The target is a bacterial uracil-DNA glycosylase-like domain-containing protein.

Target sequence: MKNANVMWVGLSAKKAINAEICAPLHIDTNTGKLVAEIEARCRHASFYKTNLVKFPPLDSKGKLRYPTPEECVLCYPELQVEIQTVNPRVVLLLGNKTATFVLRQIGLQMPKLSYRYRSFEYGGKWYVPIQHPSYIMVYKRKEKNRYVQAVKAVIERLVS

Starting nanobody (VHH), numbered sequentially along the chain: QVQLVESGGGLVQAGDSLRLACAASGITVSTYSMGWFRQAPGKEREYIARILAIGSYTYYADSVKGRYTISRDNAKNTAYLQMNSLKPEDTANYYCAASKLPTANDLEELYDYWGQGTQVTVSS

Co-folded model of the target and the binder:
């Protein structure tokens, strides 16, 4: 049985090699390295990584696209079981599309993101929308340390 | 009435290969997500692989990546687990499972139907 007190939830699987799905937030990517940096700094936290949509959504040319709302709905029951079974105290919702969808399912609205993260209690767990690490690495690299400290802070406050 | 029956287990030596089969009745394997789990003596049952109903995408546990391959044969209504480069730590009872969810994950709770298991013993 996998148990962790913090769950990272991305939008969708990004990559498949010979139909095999690559692990979410893999350490070999710049995004995965940023996540690992945050995890290494968090005391008394254990981590589970997943995506809302469990397969890479592809367009007619085989290129990665955003998942449709229907695909998100299709996959959401699996995410609900993950959350129930892993039983995290903190669920980090990575990026606008992921957070908007998940918060809507529990009757909440996506807030405007800053580095002072809003946290929402639902079913004994904290749901926290944050920027996706890839957004930081691609568009906000100068703010990386601020992001790391802000995410570390909200994790440590809510897991204790 | 759904039945999953595993076969192909046995005693092999380290480095050998073995193919497990999971014959299904009462469901259509092509429309279910199929998974393999194993339970070593004195340990909790662990996830090892799955093949999704949607897109036939596959996932593997880190402990078996590169050595195991999950597949299915829709004409035979059967899922398979090809196990290569077997090690003594692969010794376990191996279970086939099926989920109504098109993307099922590595959590046992997502699987609706289970086989009775087939024993694999790998000697050094």
């Amino acid at each position: 049985m996998k148990n962790a007190n913090v769950m990272w939830v991305g939008l969708s699987a990004k990559k498949a090699i010979n139909a095999e799905i690559c692990a979410p937030l893999h350490i070999d990517t710049n995004t995965g390295k940023l996540v690992a940096e945050i995890e290494a700094r968090c005391r008394h936290a254990s981590f589970y990584k997943t995506n809302l949509v469990k397969f890479p959504p592809l367009d007619s040319k085989g290129k990665l696209r955003y998942p449709t709302p229907e695909e998100c709905v299709l996959c959401y029951p699996e995410l609900q079981v993950e959350i129930q079974t892993v039983n995290p105290r903190v669920v980090l919702l990575l990026g606008n599309k992921t957070a908007t969808f998940v918060l809507r399912q529990i009757g909440l609205q996506m807030p405007k993101l800053s580095y002072r993260y809003r946290s929402f209690e639902y079913g004994g767990k904290w749901y926290v929308p944050i920027q996706h690490p890839s957004y930081i690495m691609v568009y906000k690299r100068k703010e990386k340390n601020r992001y790391v400290q802000a995410v570390k802070a909200v994790i440590e406050r809510l897991v204790s | 009435q759904v039945q999953l029956v595993e076969s192909g287990g046995g005693l092999v030596q380290a480095g050998d290969s073995l193919r497990l089969a999971c014959a299904a009745s009462g469901i259509t394997v092509s429309t279910y997500s199929m998974g393999w789990f194993r339970q070593a003596p004195g340990k909790e049952r662990e996830y090892i692989a799955r093949i999704l109903a949607i897109g036939s995408y596959t996932y593997y546990a880190d402990s078996v990546k590169g050595r195991y391959t999950i597949s299915r044969d829709n004409a035979k209504n059967t899922a398979y687990l090809q196990m290569n480069s077997l090690k003594p730590e692969d010794t376990a009872n191996y279970y086939c499972a099926a989920s109504k969810l098109p993307t099922a994950n590595d959590l046992e709770e997502l699987y609706d139907y289970w086989g009775q298991g087939t024993q694999v013993t790998v000697s050094s």

Every structure and every effect on binding described here is a computational prediction, not a measurement.

## Positions 103 and 105

What happens when the nanobody's CDR3 takes Thr103→Val and Asn105→Asp? The pair is predicted to be deleterious. One substitution removes a hydroxyl and the other adds a negative charge, but neither this design nor the starting nanobody has a reliable placement on the target, so contacts cannot explain the decline. The starting nanobody remains the parent sequence.

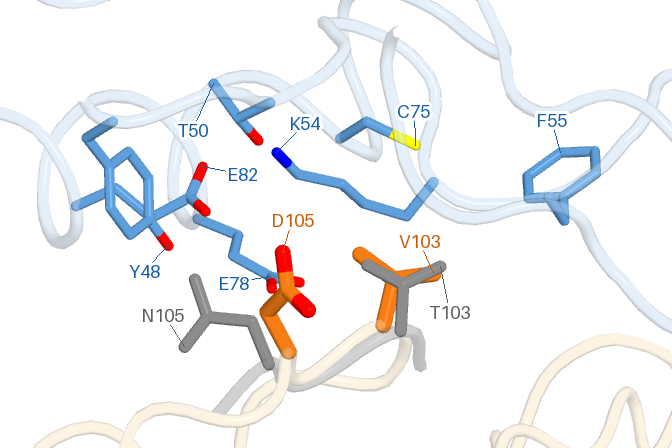
Thr103→Val and Asn105→Asp with target Tyr48, Lys54, Phe55, Glu78 and Glu82, showing old side chains in gray, new ones in orange and target residues in blue. In every panel, a dashed line is a polar contact in that particular model; some don't hold up in repeat predictions, and the text doesn't count them.

## Position 109

Does Glu109→Thr, also in CDR3, make a difference? It is predicted to be neutral. The design does settle on the target, with the new threonine hydrogen bonding to target Thr85, but this brings no clear advantage, and Glu109 stays.

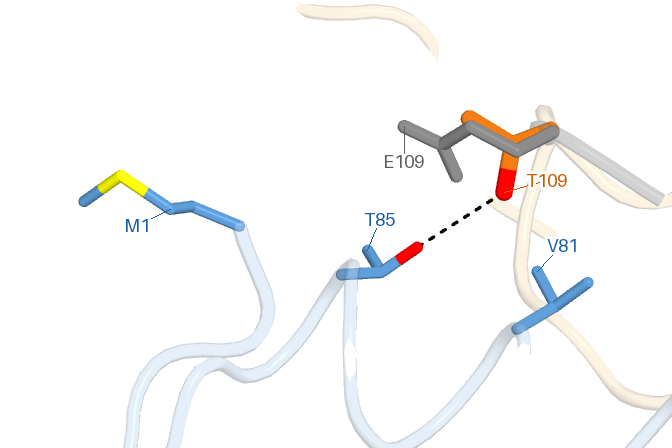
Glu109→Thr with target Met1, Val81 and Thr85.

## Positions 56, 103 and 110

How does Ser56→Phe in CDR2 fare alongside Thr103→Lys and Leu110→Asn in CDR3? Together they are expected to reduce affinity. They add an aromatic ring and a positive charge while removing a hydrophobic side chain. With no dependable model of the complex before or after, the cause is unknown, and all three are dropped.

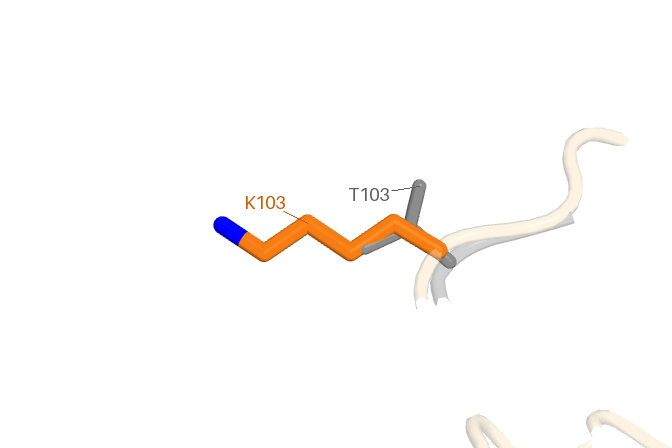
Thr103→Lys, with the earlier binder overlaid on the new pose and no target residue near enough to draw.

## Positions 101 and 107

What about two CDR3 substitutions, Leu101→Phe and Leu107→Ile? These are expected to enhance affinity. Unlike its parent, this design has a well-defined position on the target. Phe101 rests against target Pro77, Glu78 and Val81, and Ile107 lies against Glu82 and Thr85 further along the same helical surface.

A flat ring can cover proline and valine, and a branched aliphatic group suits threonine's methyl and the carbon stem of glutamate. Better nonpolar fit is a plausible explanation, though the two contributions cannot be separated. This design becomes the parent sequence.

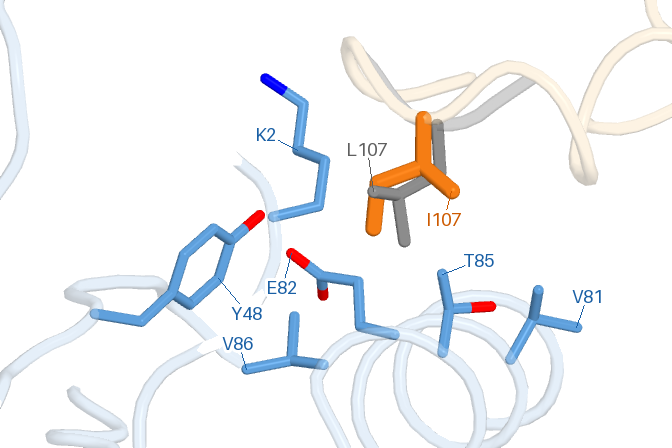
Leu107→Ile with target Lys2, Tyr48, Val81, Glu82, Thr85 and Val86.

## Positions 58 and 102

Where do Thr58→Val in CDR2 and Pro102→Lys in CDR3 lead? The predicted result is a large reduction in affinity. In the parent, the backbone of Thr58 hydrogen bonds to the backbone of target Ala19 and Ile21, while Pro102 touches target Leu74. The variant has no trustworthy placement. Valine could in principle keep the backbone bonds, so suspicion leans toward the loss of proline's rigid, nonpolar ring, but this is unproven. Neither substitution is kept.

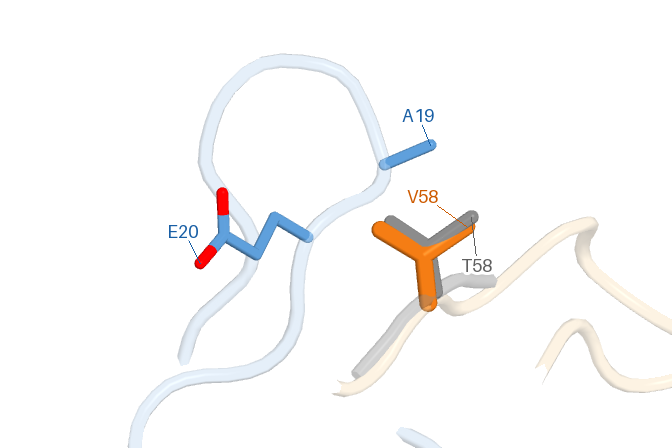
Thr58→Val overlaid on the earlier design's pose, with target Ala19 and Glu20.

## Positions 101 and 104

What follows from Phe101→Leu together with Ala104→His? The combination is predicted to be strongly deleterious. Phe101 covers target Pro77, Glu78 and Val81, whereas Ala104 only grazes Glu78, and with both replaced the complex is no longer well defined. Leucine may cover the helix less fully, or histidine may be too bulky for its site. The parent sequence stands.

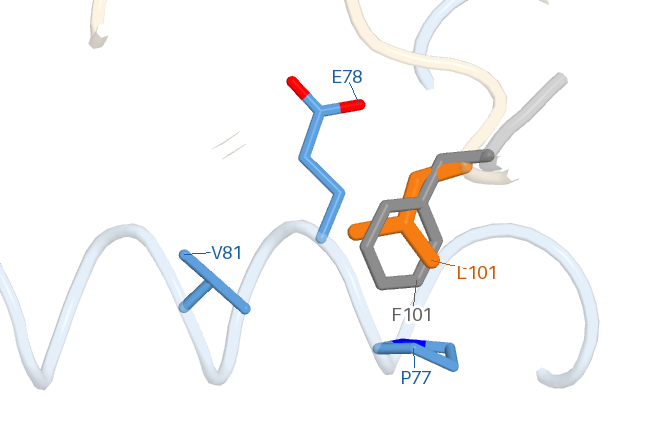
Phe101→Leu with target Pro77, Glu78 and Val81.

## Positions 54 and 109

How does the nanobody respond to Ile54→Met in CDR2 and Glu109→Asp in CDR3? Affinity is expected to fall sharply. The parent's Ile54 leans on target Phe55 and its Glu109 on target Thr85, while the variant cannot be placed with confidence. Both substitutions preserve chemical class, but methionine is more flexible and aspartate shorter, so shape or reach may matter. Both are discarded.

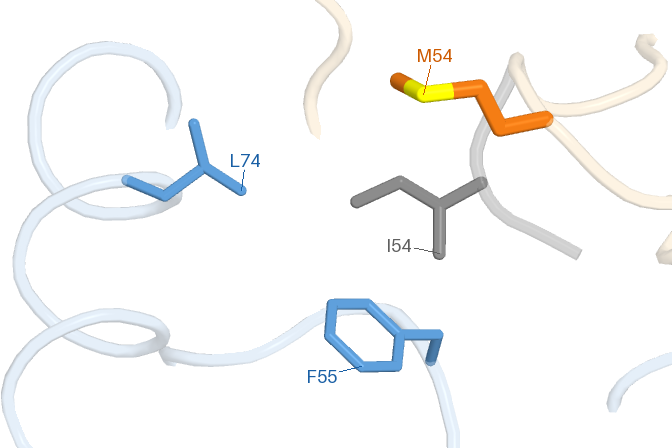
Ile54→Met overlaid on the earlier design's pose, with target Phe55 and Leu74.

## Position 58

What does Thr58→Arg do by itself? It is predicted to leave affinity about the same. Arg58 preserves the backbone pairing with target Ala19 and Ile21 and adds a hydrogen bond to the backbone of target Asn18. Elsewhere, the nanobody's Asp106 loses contact with target Lys2, which may offset the gain. The position evidently has room for a long side chain, but the parent keeps Thr58.

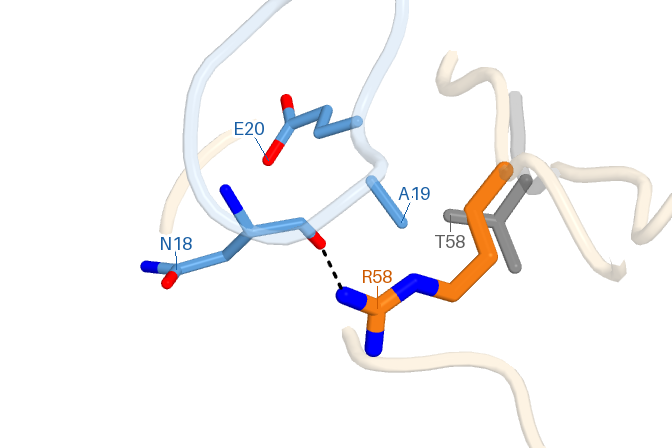
Thr58→Arg with target Asn18, Ala19 and Glu20.

## Positions 57, 101 and 104

What is the effect of Tyr57→Phe in CDR2 with Phe101→Trp and Ala104→Arg in CDR3? This design is expected to reduce affinity greatly. The parent's Tyr57 nestles among target Ala16, Ala19, Ile21, Phe55 and Pro56, and its Phe101 and Ala104 meet the helix around target Glu78. No reliable arrangement survives the substitutions. The missing hydroxyl could matter, or the larger side chains could crowd the helix, even though arginine complements glutamate's charge. None is carried forward.

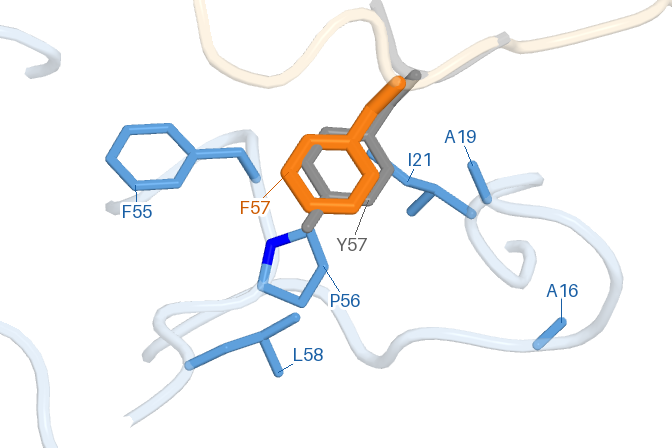
Tyr57→Phe with target Ala16, Ala19, Ile21, Phe55, Pro56 and Leu58.

## Positions 54, 57 and 104

And if the substitutions are Ile54→Leu, Tyr57→Glu and Ala104→Ser? A large loss of affinity is predicted. Ile54 and Tyr57 both touch target Phe55 in the parent, and Ala104 brushes target Glu78, but the variant's placement is uncertain. Putting a carboxylate in the largely nonpolar site of Tyr57 seems the likeliest cause, although it is not tested alone. The parent sequence is unchanged.

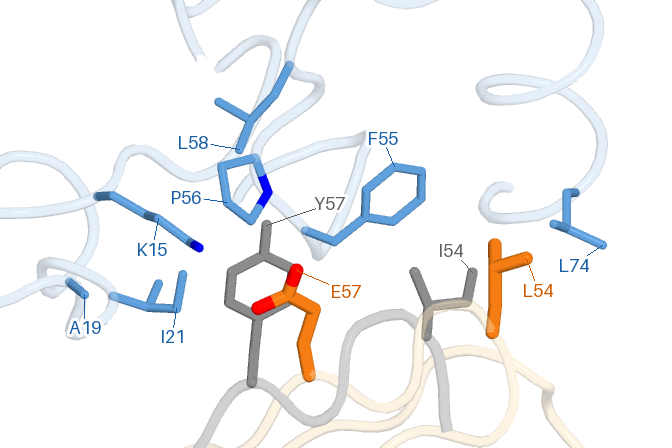
Tyr57→Glu and Ile54→Leu with target Ala19, Ile21, Phe55, Pro56 and Leu74.

## Positions 56, 102 and 105

How do Ser56→Asp, Pro102→Asp and Asn105→Gly work out? The set is predicted to be highly deleterious. In the parent, Ser56 skims target Ala19 and Pro102 meets target Leu74. Asn105 hydrogen bonds to target Tyr48 and Glu82, and through its backbone to Glu78. The variant has no convincing pose. Aspartate at 102 would bring negative charge to a leucine contact near acidic Glu78, a possible cause, but no single substitution can be blamed. All are set aside.

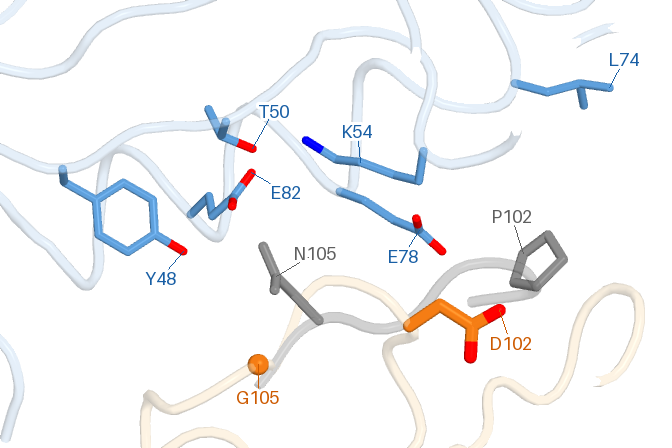
Asn105→Gly and Pro102→Asp with target Tyr48, Lys54, Leu74, Glu78 and Glu82.

## Positions 58, 101 and 110

What comes of combining Thr58→Met, Phe101→Val and Leu110→Asn? They are expected to reduce affinity substantially. The parent's Phe101 and Leu110 both lie against target Glu78 and Val81, and the variant has no defined place on the target. Shrinking one side chain and making the other polar probably weakens that shared patch. Methionine is a less obvious cause, since the backbone pairing at 58 tolerates arginine. The parent is retained.

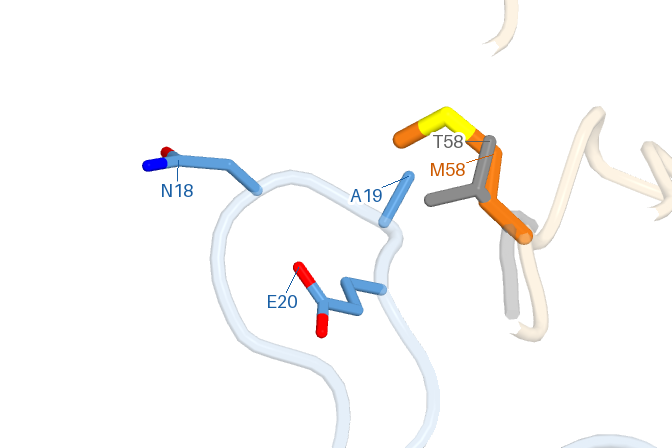
Thr58→Met with target Asn18, Ala19 and Glu20.

## Positions 58 and 103

What happens when Thr58→Arg is paired with Thr103→Ser? This pairing is predicted to be beneficial. Arg58 again keeps the backbone bonds to target Ala19 and Ile21 and reaches the backbone of Asn18. Like threonine, Ser103 touches target Lys54 and hydrogen bonds to Glu78. It gives up contact with target Phe55 but adds a bond from its own backbone to Glu78.

Because Arg58 alone is predicted to be neutral, serine appears to supply the gain in this setting, perhaps by letting the loop sit closer to Glu78. Both substitutions enter the parent sequence.

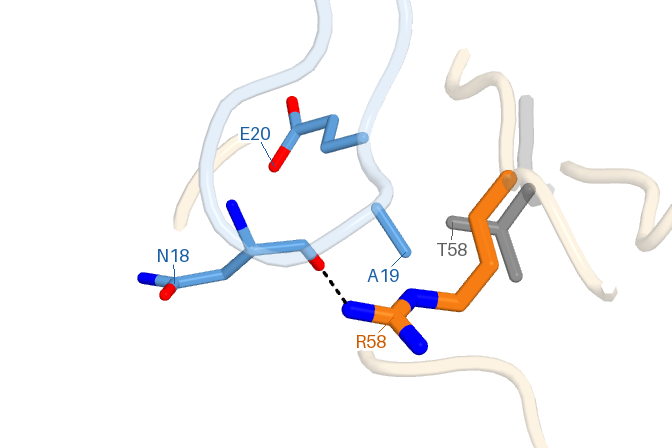
Thr58→Arg with target Asn18, Ala19 and Glu20.

## Positions 54 and 110

How do Ile54→Phe and Leu110→Ile compare with this parent? They are predicted to be severely deleterious. Ile54 contacts target Phe55 and Leu110 contacts target Glu78 and Val81, but the substituted nanobody cannot be positioned reliably. Both sites stay hydrophobic, which suggests that the added bulk at 54 or the shifted branch at 110 fits poorly. Neither is adopted.

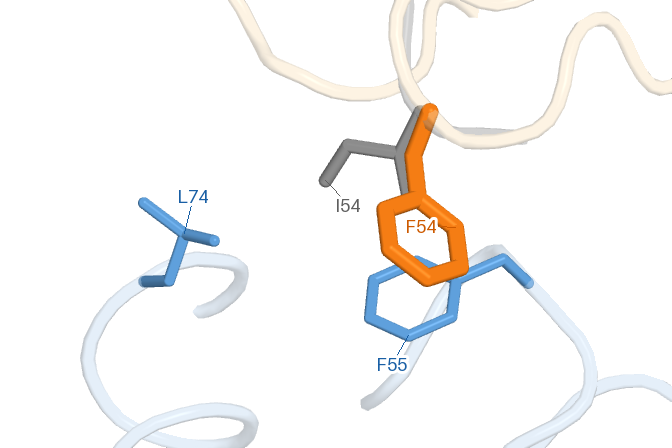
Ile54→Phe with target Phe55 and Leu74.

## Positions 101 and 102

What do the neighboring substitutions Phe101→Arg and Pro102→Trp bring? A steep drop in affinity is expected. Phe101 lies over target Pro77, Glu78 and Val81, and Pro102 in this parent tucks against Leu74, Cys75 and Glu78. The variant lacks a credible pose. Arginine may suit the nonpolar part of this surface poorly, and tryptophan may overfill the proline's space. The parent keeps both residues.

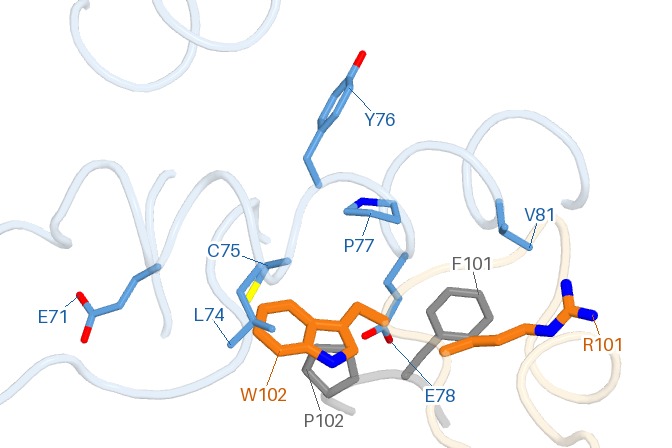
Phe101→Arg and Pro102→Trp overlaid on the earlier design's pose, with target Leu74, Cys75, Pro77, Glu78 and Val81.

## Position 104

Does Ala104→Ser matter on its own? Its predicted effect is neutral. Alanine and serine both hydrogen bond to target Glu78 through the backbone, and the hydroxyl finds no partner on the target. The nanobody's Asn105 loses its own backbone bond to Glu78, with little apparent cost. Either small residue seems to fit, and Ala104 stays.

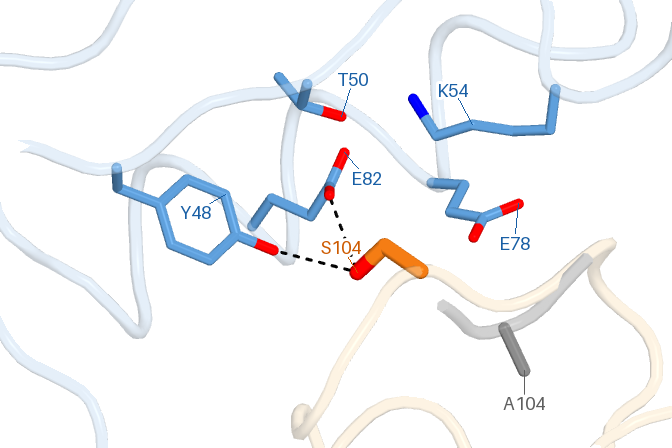
Ala104→Ser, with the earlier binder overlaid on the new pose, near target Tyr48, Lys54, Glu78 and Glu82.

## Position 59

What does Tyr59→His do in CDR2? It is expected to enhance affinity. Histidine keeps a ring against target Ile21 but loses tyrosine's hydrogen bond to the backbone of target Lys54. The contacts do not explain the improvement, though they suggest that this bond is dispensable. His59 joins the parent sequence.

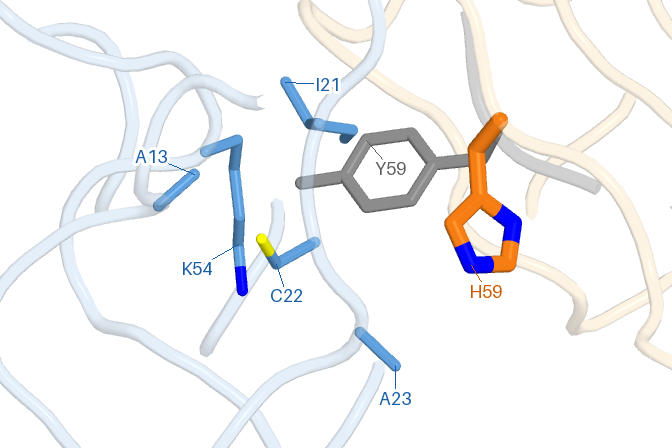
Tyr59→His with target Ala13, Ile21, Cys22 and Lys54.

## Positions 59, 103 and 105

What results from His59→Tyr, Ser103→Thr and Asn105→Gly together? They are expected to enhance affinity greatly. Tyr59 still touches target Ile21 and regains its bond to the Lys54 backbone. Thr103 keeps a hydrogen bond to target Glu78, loses serine's backbone bond, and contacts Phe55 instead of Lys54. Gly105 gives up asparagine's bonds to target Tyr48 and Glu82 and bonds to Glu78 through its backbone. Elsewhere, the nanobody's Asp106 gains a hydrogen bond to target Tyr48, Asp62 gains one to target His26, and Ile107 reaches target Lys2.

Since two substitutions are reversions, this design differs from the one testing Thr58→Arg alone only by Gly105. That comparison points to glycine, whose small size and flexibility may let CDR3 settle around Glu78. It also suggests that the aspartates cause the decline when Gly105 accompanies Asp56 and Asp102. All three substitutions are kept.

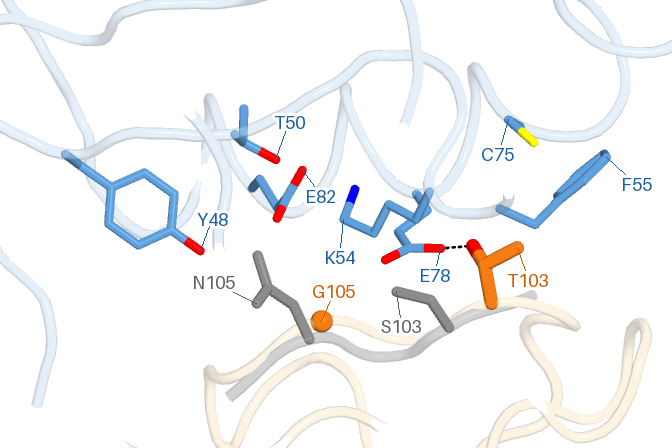
Ser103→Thr and Asn105→Gly with target Tyr48, Lys54, Phe55, Glu78 and Glu82.

## What the predictions favor

This last design is the best overall, with far higher predicted affinity than the start and a confidently modelled interface. Its net substitutions are Thr58→Arg, Leu101→Phe, Asn105→Gly and Leu107→Ile.

Final sequence: QVQLVESGGGLVQAGDSLRLACAASGITVSTYSMGWFRQAPGKEREYIARILAIGSYRYYADSVKGRYTISRDNAKNTAYLQMNSLKPEDTANYYCAASKFPTAGDIEELYDYWGQGTQVTVSS

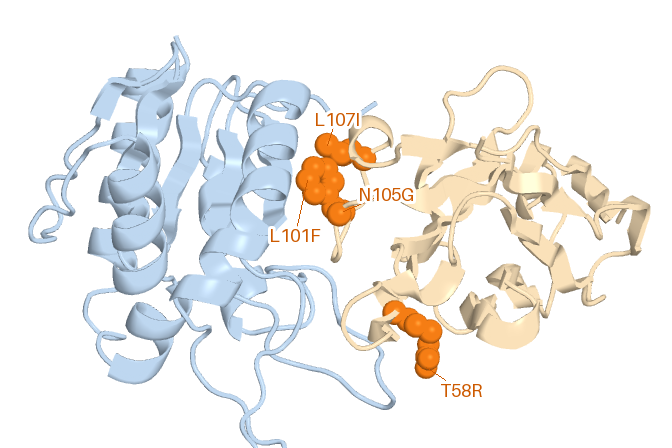
The whole final complex, with the target in pale blue, the binder in pale orange and the side chains that differ from the start as orange spheres.

On the target's helical surface from Leu74 to Thr85, the predictions favor closely fitted nonpolar side chains in CDR3: Phe101, Pro102, Ile107 and Leu110, with the stem of Glu109 alongside. Between them, they favor small residues that offer hydrogen bonds to target Glu78: threonine or serine at 103, alanine or serine at 104, and glycine at 105. Asp106 supplies a bond to target Tyr48.

Against the target's loops, they favor CDR2 with Ile54 on target Phe55, Tyr57 in the nonpolar site around target Ile21 and Pro56, and tyrosine or histidine at 59. Position 58 pairs through its backbone and accepts threonine or arginine. Framework residues Glu44, Tyr60 and Asp62 add contacts with target Met1, Glu20 and His26, respectively.

The predictions disfavor charge at binder positions 57, 101 and 102, bulk at 104, and even conservative replacements of Ile54, Phe101 or Leu110. These warnings all come from combined substitutions, so each is tentative. Overall, the modelled interface favors preserving the shape of the nonpolar contacts and keeping the loop beside target Glu78 small.